A threonine on a helix, just beyond a loop bearing two arginines and two leucines, marked the site on the target, a bacterial DUF433 domain-containing protein. The binder was a nanobody, numbered here sequentially rather than by an antibody scheme.

Target sequence: MPELEPTPQSIWQYLVSRPHPWRKQLYVKGRRLLASTVWQDMQLNTLSPEEAAENFSLPIAAVNEIIRYCEANHELIKMEAEEERYRLEQQGVRVESQAAS

Starting nanobody: QVQLVESGGGLVQPGGSLRLSCAASGFTFRAYFMNWVRQPPGKGLEWVSGINGPGQVKVYADSVEGRFTIIRDNDKKMVYLQMTSLKTEDTAVYYCAKDEESGFDLDRPELDHEGQGTQVTVSS

Structure prediction before any mutation:
Amino acid sequence: MPELEPTPQSIWQYLVSRPHPWRKQLYVKGRRLLASTVWQDMQLNTLSPEEAAENFSLPIAAVNEIIRYCEANHELIKMEAEEERYRLEQQGVRVESQAAS
Amino acid sequence: QVQLVESGGGLVQPGGSLRLSCAASGFTFRAYFMNWVRQPPGKGLEWVSGINGPGQVKVYADSVEGRFTIIRDNDKKMVYLQMTSLKTEDTAVYYCAKDEESGFDLDRPELDHEGQGTQVTVSS
């Protein structure tokens, strides 16, 4: 069986990895905008994909990709939110956050 | 392009209250962490508080925790700083600042400001 060559970069069309000491989740290409930021805003404000696309000036296909990515990587995103909180607390910064419910 | 306009400062006695406002334009406001920073007389910039894009996470310096509250309104593109129990040490020019990314990272917070700031003077 011939061996398939790996794709050179990312399988995501609108999301890209950025170097970071501890954050691994993907960013929207061309912006310093985490995929989870869009996803969290949609959940907190009950936005449709179309509303999120308008609010963030993104193609609807990008928003749909963000949703798929964040759902598939829910545990990573949760872990990184916890890591962010931990690092802030270690530096003596007080963190307030709304509980997800 | 990015514009941040601070207002709401003034002269107040110790123990008093003020609410600062920041009007933002020229960028996708709801996408980015927003910060308040201040510059006391004769000193460098000091980070005060921050709030993430969705408004879910608010962070405060130890020196203002319990006294200051950060609030954002993404529809109006406004950030506020509600200050109470003011002390003479809070005397400073206050600026709002846009972070360069949507996630917070204290190791490299952006403290760049674009506006003129608003003067808060706490004095007897």

All structures and effects on binding below were computed by a prediction model, and none was measured at the bench. Each mutant was made from and compared with the template, the best design at that point. In the starting template, nanobody residues 101–106 lay across target Arg32, Thr37 and Leu88, while residues 58–60 paired with the backbone of target Arg94 and Glu96.

Gly103→Leu was expected to hurt binding. The glycine had only grazed target Arg23, Leu34 and Glu84, and with leucine the nanobody could not be placed reliably. The loop may have needed glycine's small size or backbone freedom.

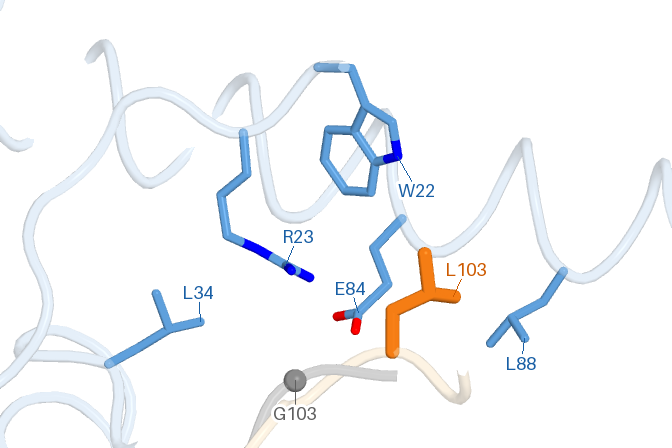
Gly103→Leu near target Arg23, Leu34 and Glu84, with the old side chain gray, the new one orange and target residues blue. Only one of the repeated predictions is pictured each time, with dashes for its possible hydrogen bonds; some don't hold up in repeat predictions, and the text doesn't count them.

Ala31→Val was also predicted to hurt. Alanine had rested against target Leu33 and Phe56, whereas the mutant gave no dependable complex. Although those neighbours were hydrophobic, there was perhaps too little room for a branched side chain.

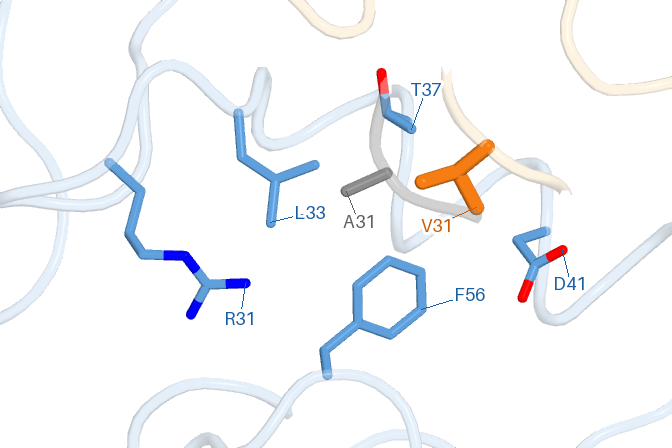
Ala31→Val beside target Leu33 and Phe56.

Together, Pro54→Lys and Asp107→His were expected to hurt badly. Proline had lain against target Asp41, and the nanobody's aspartate had just reached target Gln91. Lysine might in principle have paired with Asp41, but no credible binding mode emerged, and neither substitution could be singled out.

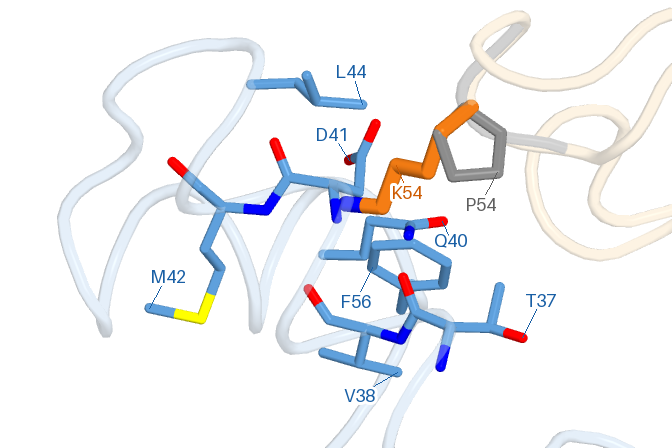
Pro54→Lys, laid onto the template's pose, near target Thr37, Gln40 and Asp41.

Pro54→Ala with Gly103→Pro was expected to hurt. The pair removed the ring next to target Asp41 and put one near target Leu34 and Glu84, leaving the docking uncertain. Either substitution could have distorted a loop, since proline and glycine strongly influence backbone shape.

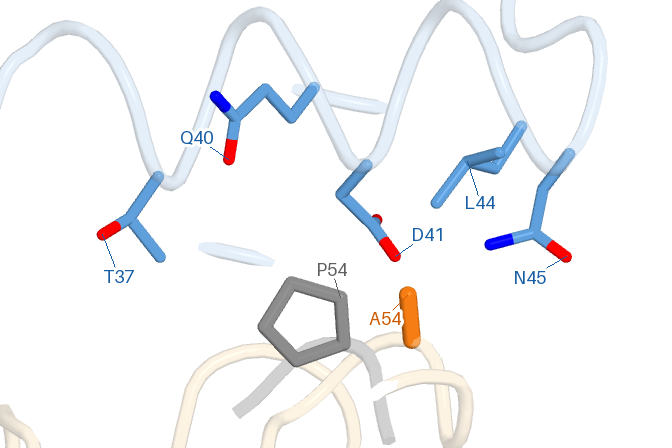
Pro54→Ala near target Thr37, Gln40 and Asp41.

Glu100→Asp left predicted binding about the same. Both acids merely skirted target Arg32, so length seemed to matter little. Nanobody Tyr60 gained a contact with target Arg94, but the template stayed.

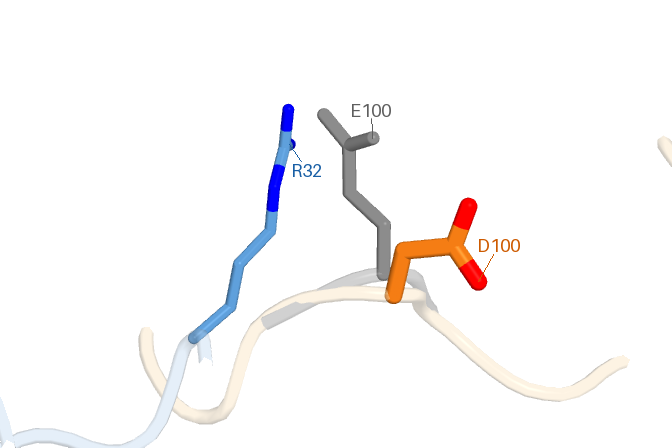
Glu100→Asp beside target Arg32.

Thr28→Ile with Lys58→Ala was expected to make little difference. Isoleucine leaned on target Phe56 as threonine had, and alanine kept the main-chain hydrogen bond to target Glu96, which required no lysine side chain. Nanobody Gln56 lost a hydrogen bond to the backbone of target Gln98 at no evident cost.

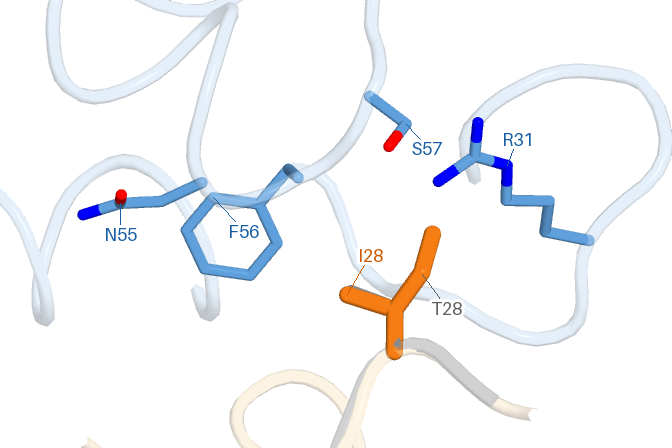
Thr28→Ile near target Asn55 and Phe56.

Ser102→Asp with Leu106→Pro was expected to help greatly, and this mutant became the template. Aspartate kept the hydrogen bond to target Thr37 but lost serine's bonds to the backbone of target Arg32 and Leu34. Proline stayed against target Leu88 and Gln91, gave up Val93, and may have stiffened the loop. Nanobody Glu101 also moved its salt bridge from target Arg23 to Arg31. This mutant alone could not apportion the gain.

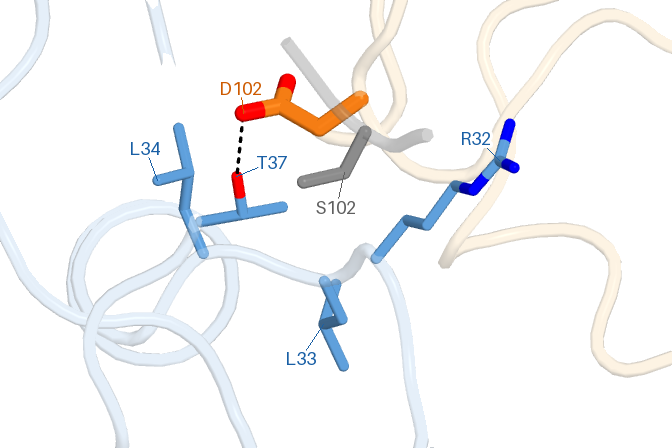
Ser102→Asp among target Arg32, Leu33, Leu34 and Thr37.

Arg30→Asn with Val57→Leu was predicted to help, and both were carried forward. Asparagine replaced the salt bridge to target Asp41 with a hydrogen bond and remained against target Phe56, while nanobody Asn74 also bonded to Asp41. Valine had scarcely met target Val95, but leucine settled against Glu84 and Leu88 on a target helix. A more compact polar contact, added burial or both could have contributed.

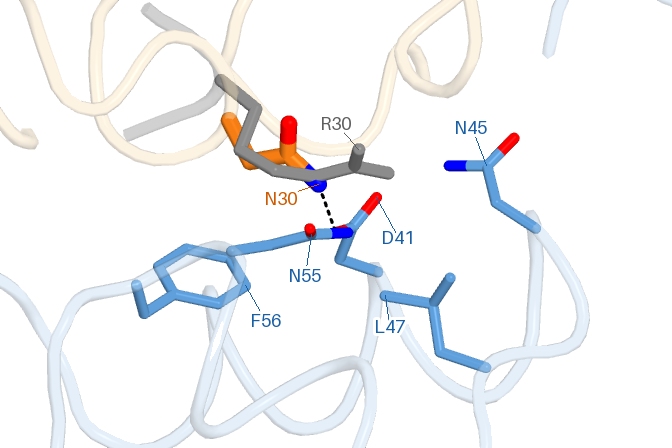
Arg30→Asn near target Asp41, Asn55 and Phe56.

Ala31→Tyr and Phe104→Tyr together were expected to hurt severely. Alanine had touched target Phe56 and phenylalanine had covered target Leu88, but the mutant had no trustworthy placement. Crowding at position 31 would fit the earlier valine result, though the new hydroxyl at 104 may also have been unwelcome.

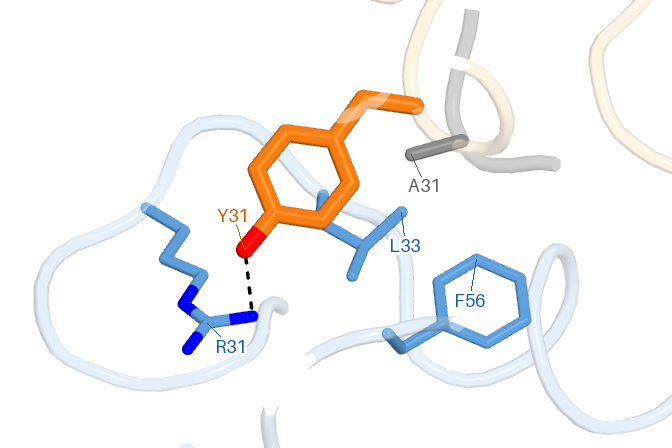
Ala31→Tyr near target Arg31, Leu33 and Phe56.

The prediction for Gln56→Tyr with Leu57→Ile was that it would hurt. Tyrosine kept glutamine's contact with target Leu44 and added Gln40, whereas isoleucine retained target Glu84 but lost Leu88. Branching nearer the backbone may have cost hydrophobic contact that the aromatic ring could not repay.

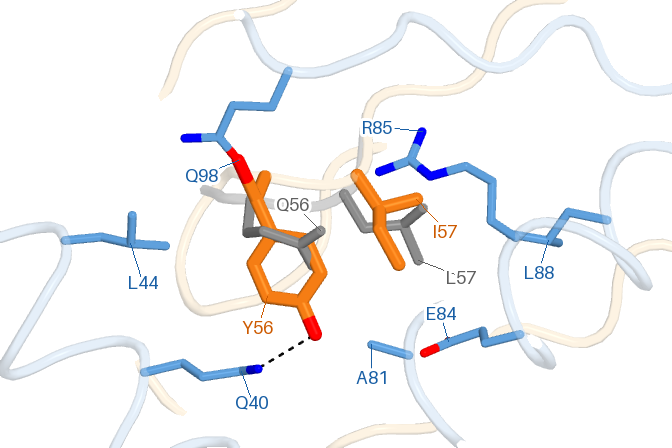
Gln56→Tyr and Leu57→Ile with target Gln40, Leu44, Glu84 and Leu88.

Thr28→His with Asp102→Gln was expected to hurt greatly. Threonine had hovered at the fringe near target Phe56, while aspartate, in this template, had hydrogen-bonded to target Thr37 and the Leu34 backbone. Disturbing those bonds was a plausible cause, but the modelled complex was too uncertain to show it.

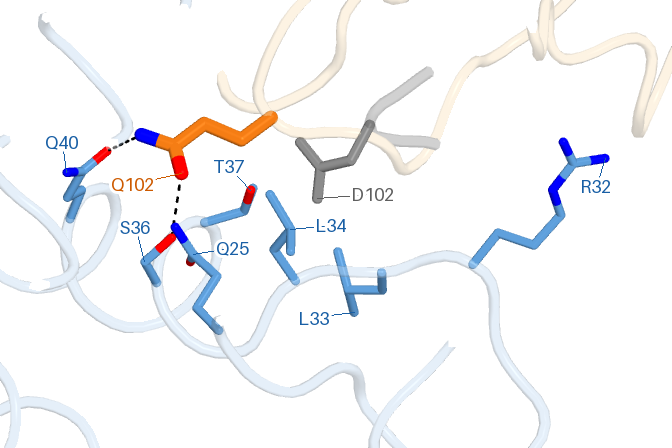
Asp102→Gln near target Leu34 and Thr37.

Combining Gln56→Ile and Asp102→Leu was expected to hurt. Isoleucine kept target Leu44, reached Gln40 and bonded through its backbone to Arg85. Leucine abandoned target Leu34 and Thr37 for Tyr27, and nanobody Pro54 lost its backbone bond to target Asn45. The missing polar contacts probably outweighed the additions.

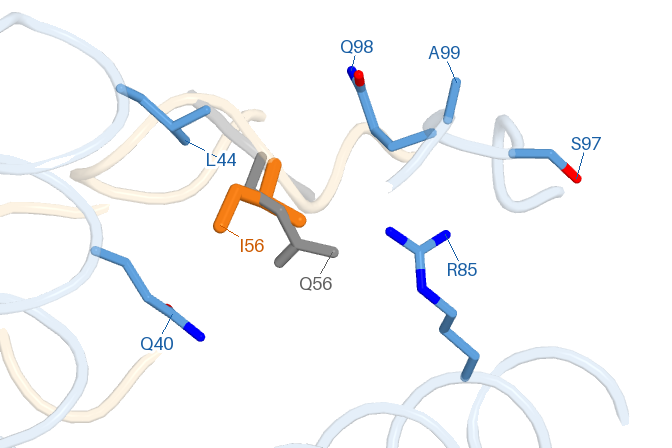
Gln56→Ile near target Gln40, Leu44 and Arg85.

Lys58→Arg with Glu100→Gly was predicted to hurt badly. Lysine had lain along target Glu96, bonded main chain to main chain, and glutamate had only brushed target Arg32. No reliable complex resulted, and the contacts did not explain so large a loss.

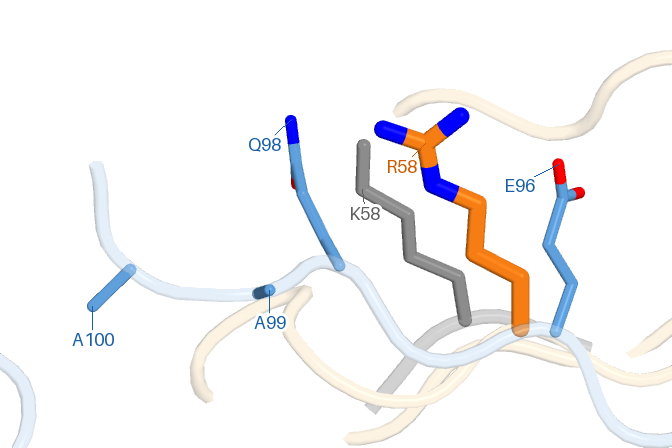
Lys58→Arg beside target Glu96 and Gln98.

Asp102→Ser, a return to the starting residue, was expected to help and entered the template. Serine made the same hydrogen bonds as aspartate, to target Thr37 and the Leu34 backbone, without pressing against Thr37. A small neutral hydroxyl probably fitted more easily than a charged carboxylate. This suggested that Pro106 had driven the earlier joint gain.

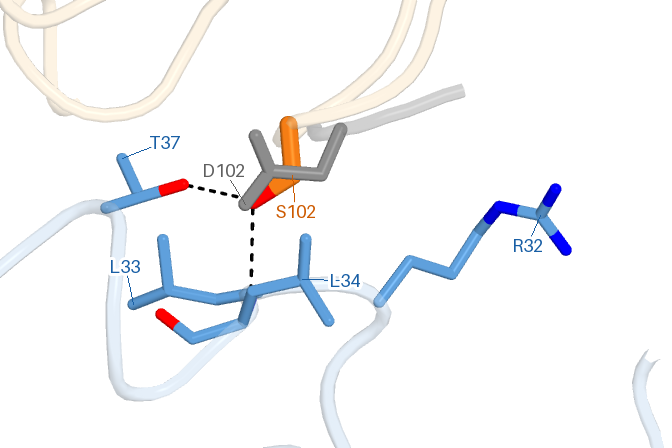
Asp102→Ser beside target Leu34 and Thr37.

Pro106→Leu, also a return to the starting residue, was expected to hurt severely. Leucine kept target Leu88 and Gln91 and added Val93. Elsewhere, nanobody Gln56 and Leu57 lost target Arg85, although contacts formed with target Gln98 and Arg94. Proline's value therefore seemed to lie in shaping the loop more than in covering surface.

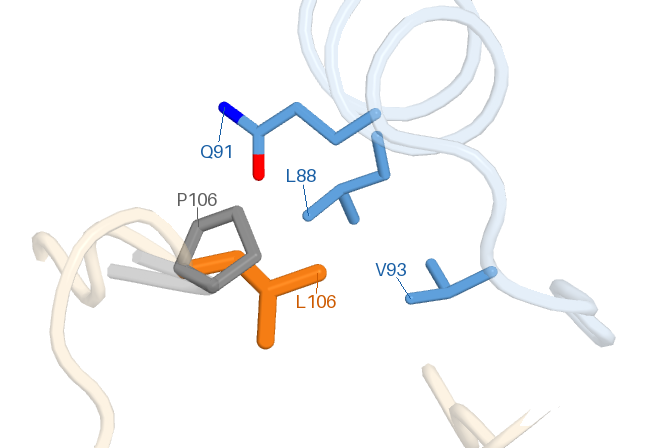
Pro106→Leu with target Leu88, Gln91 and Val93.

On its own, Ser102→Leu was expected to hurt greatly. Lacking a hydroxyl, leucine lost the hydrogen bonds to target Leu34 and Thr37 and lay against Tyr27 and Arg32 instead. This agreed with the earlier leucine mutant and pointed to a small polar niche.

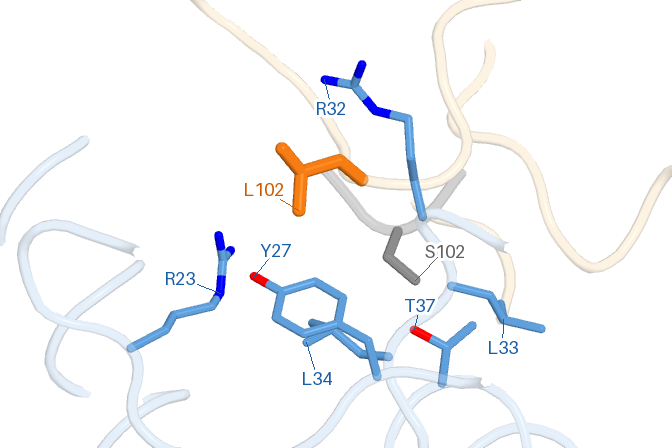
Ser102→Leu among target Tyr27, Arg32, Leu34 and Thr37.

Asn30→Arg with Gln56→Ser was predicted to hurt badly. Arginine regained its salt bridge to target Asp41, but nanobody Asn74 lost its bond there, and nanobody Leu57 left target Glu84 and Arg85. Serine exchanged target Leu44 and Arg85 for a hydrogen bond to Gln40. The long arginine may have shifted the nanobody, though this pair did not isolate it.

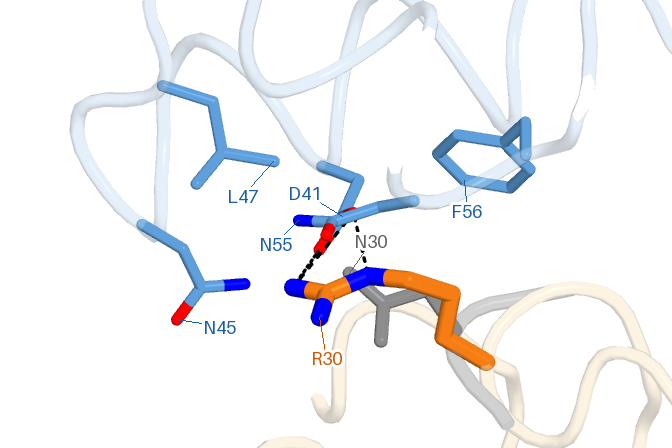
Asn30→Arg near target Asp41, Asn55 and Phe56.

Pro106→Tyr was expected to hurt severely. Tyrosine kept target Gln91 but slid from Leu88 to Val93. Nanobody Glu101 switched its salt bridge from target Arg31 to Arg32, and nanobody Gln56 and Leu57 again lost target Arg85. As with leucine, replacing proline appeared to unsettle distant parts of the interface.

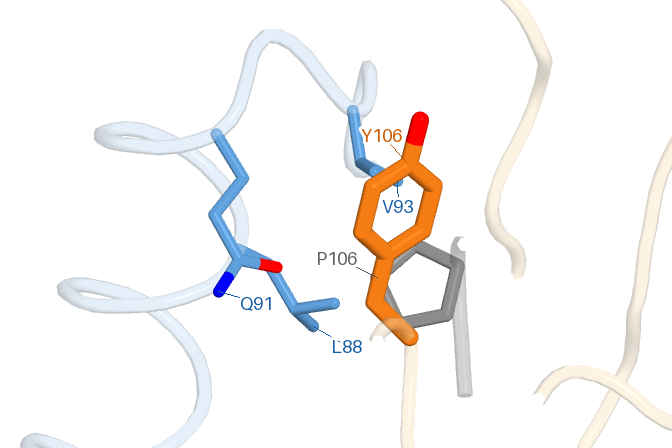
Pro106→Tyr with target Leu88, Gln91 and Val93.

Gln56→Ser alone was expected neither to help nor to hurt, and the template stayed. Glutamine had touched target Leu44 and bonded through its backbone to Arg85 and Gln98, all of which serine only skimmed. Those contacts seemed dispensable, which implicated Arg30 in the loss seen when the two substitutions came together.

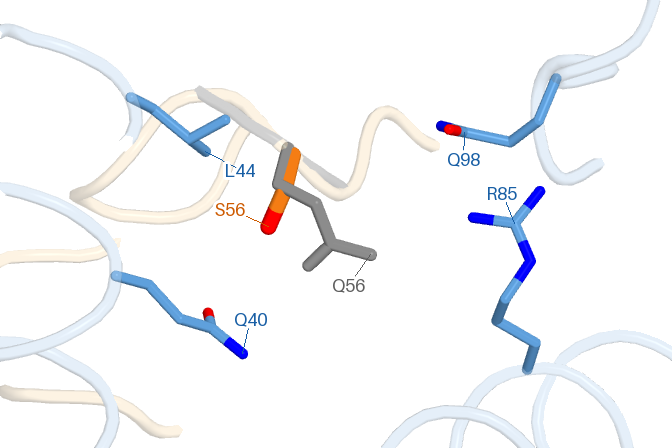
Gln56→Ser near target Gln40, Leu44, Arg85 and Gln98.

The best design overall was the template produced by Asp102→Ser. It differed from the start by Arg30→Asn, Val57→Leu and Leu106→Pro, and its predicted binding was far better, with a confidently modelled interface.

Final nanobody: QVQLVESGGGLVQPGGSLRLSCAASGFTFNAYFMNWVRQPPGKGLEWVSGINGPGQLKVYADSVEGRFTIIRDNDKKMVYLQMTSLKTEDTAVYYCAKDEESGFDPDRPELDHEGQGTQVTVSS

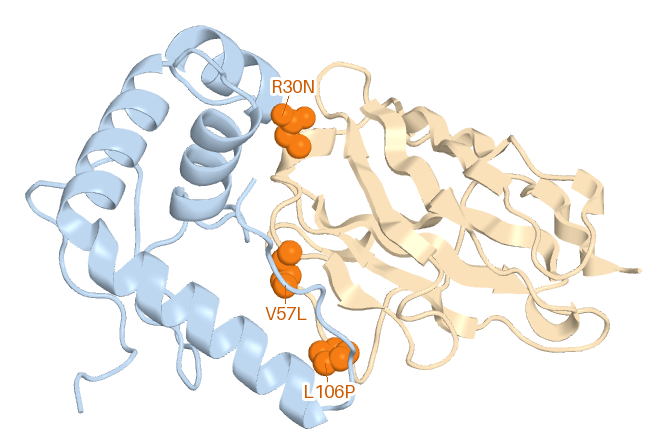
The whole final complex, with the target pale blue, the nanobody pale orange and side chains that differ from the start as orange spheres.

The predictions most clearly favored a nanobody with proline at 106, against target Leu88 and Gln91, and a small hydroxyl at 102, bonding to target Thr37 and the Leu34 backbone. On evidence from paired substitutions, they also favored a short amide at 30 for target Asp41 and leucine at 57 along target Glu84, Arg85 and Leu88. Around these, nanobody residues 58–60 paired with the backbone of target Arg94 and Glu96, and nanobody acids at 62, 100 and 101 met target Arg94, Arg32 and Arg31, respectively.

Nanobody positions 28, 56, 58 and 100 tolerated some substitutions. The predictions favored leaving Ala31, Gly103 and, less certainly, Pro54 alone, and went against bulk at 31, 102 or 103, leucine or tyrosine at 106, and probably arginine at 30. Compact side chains and a well-set loop generally fared better than larger residues offering extra contacts.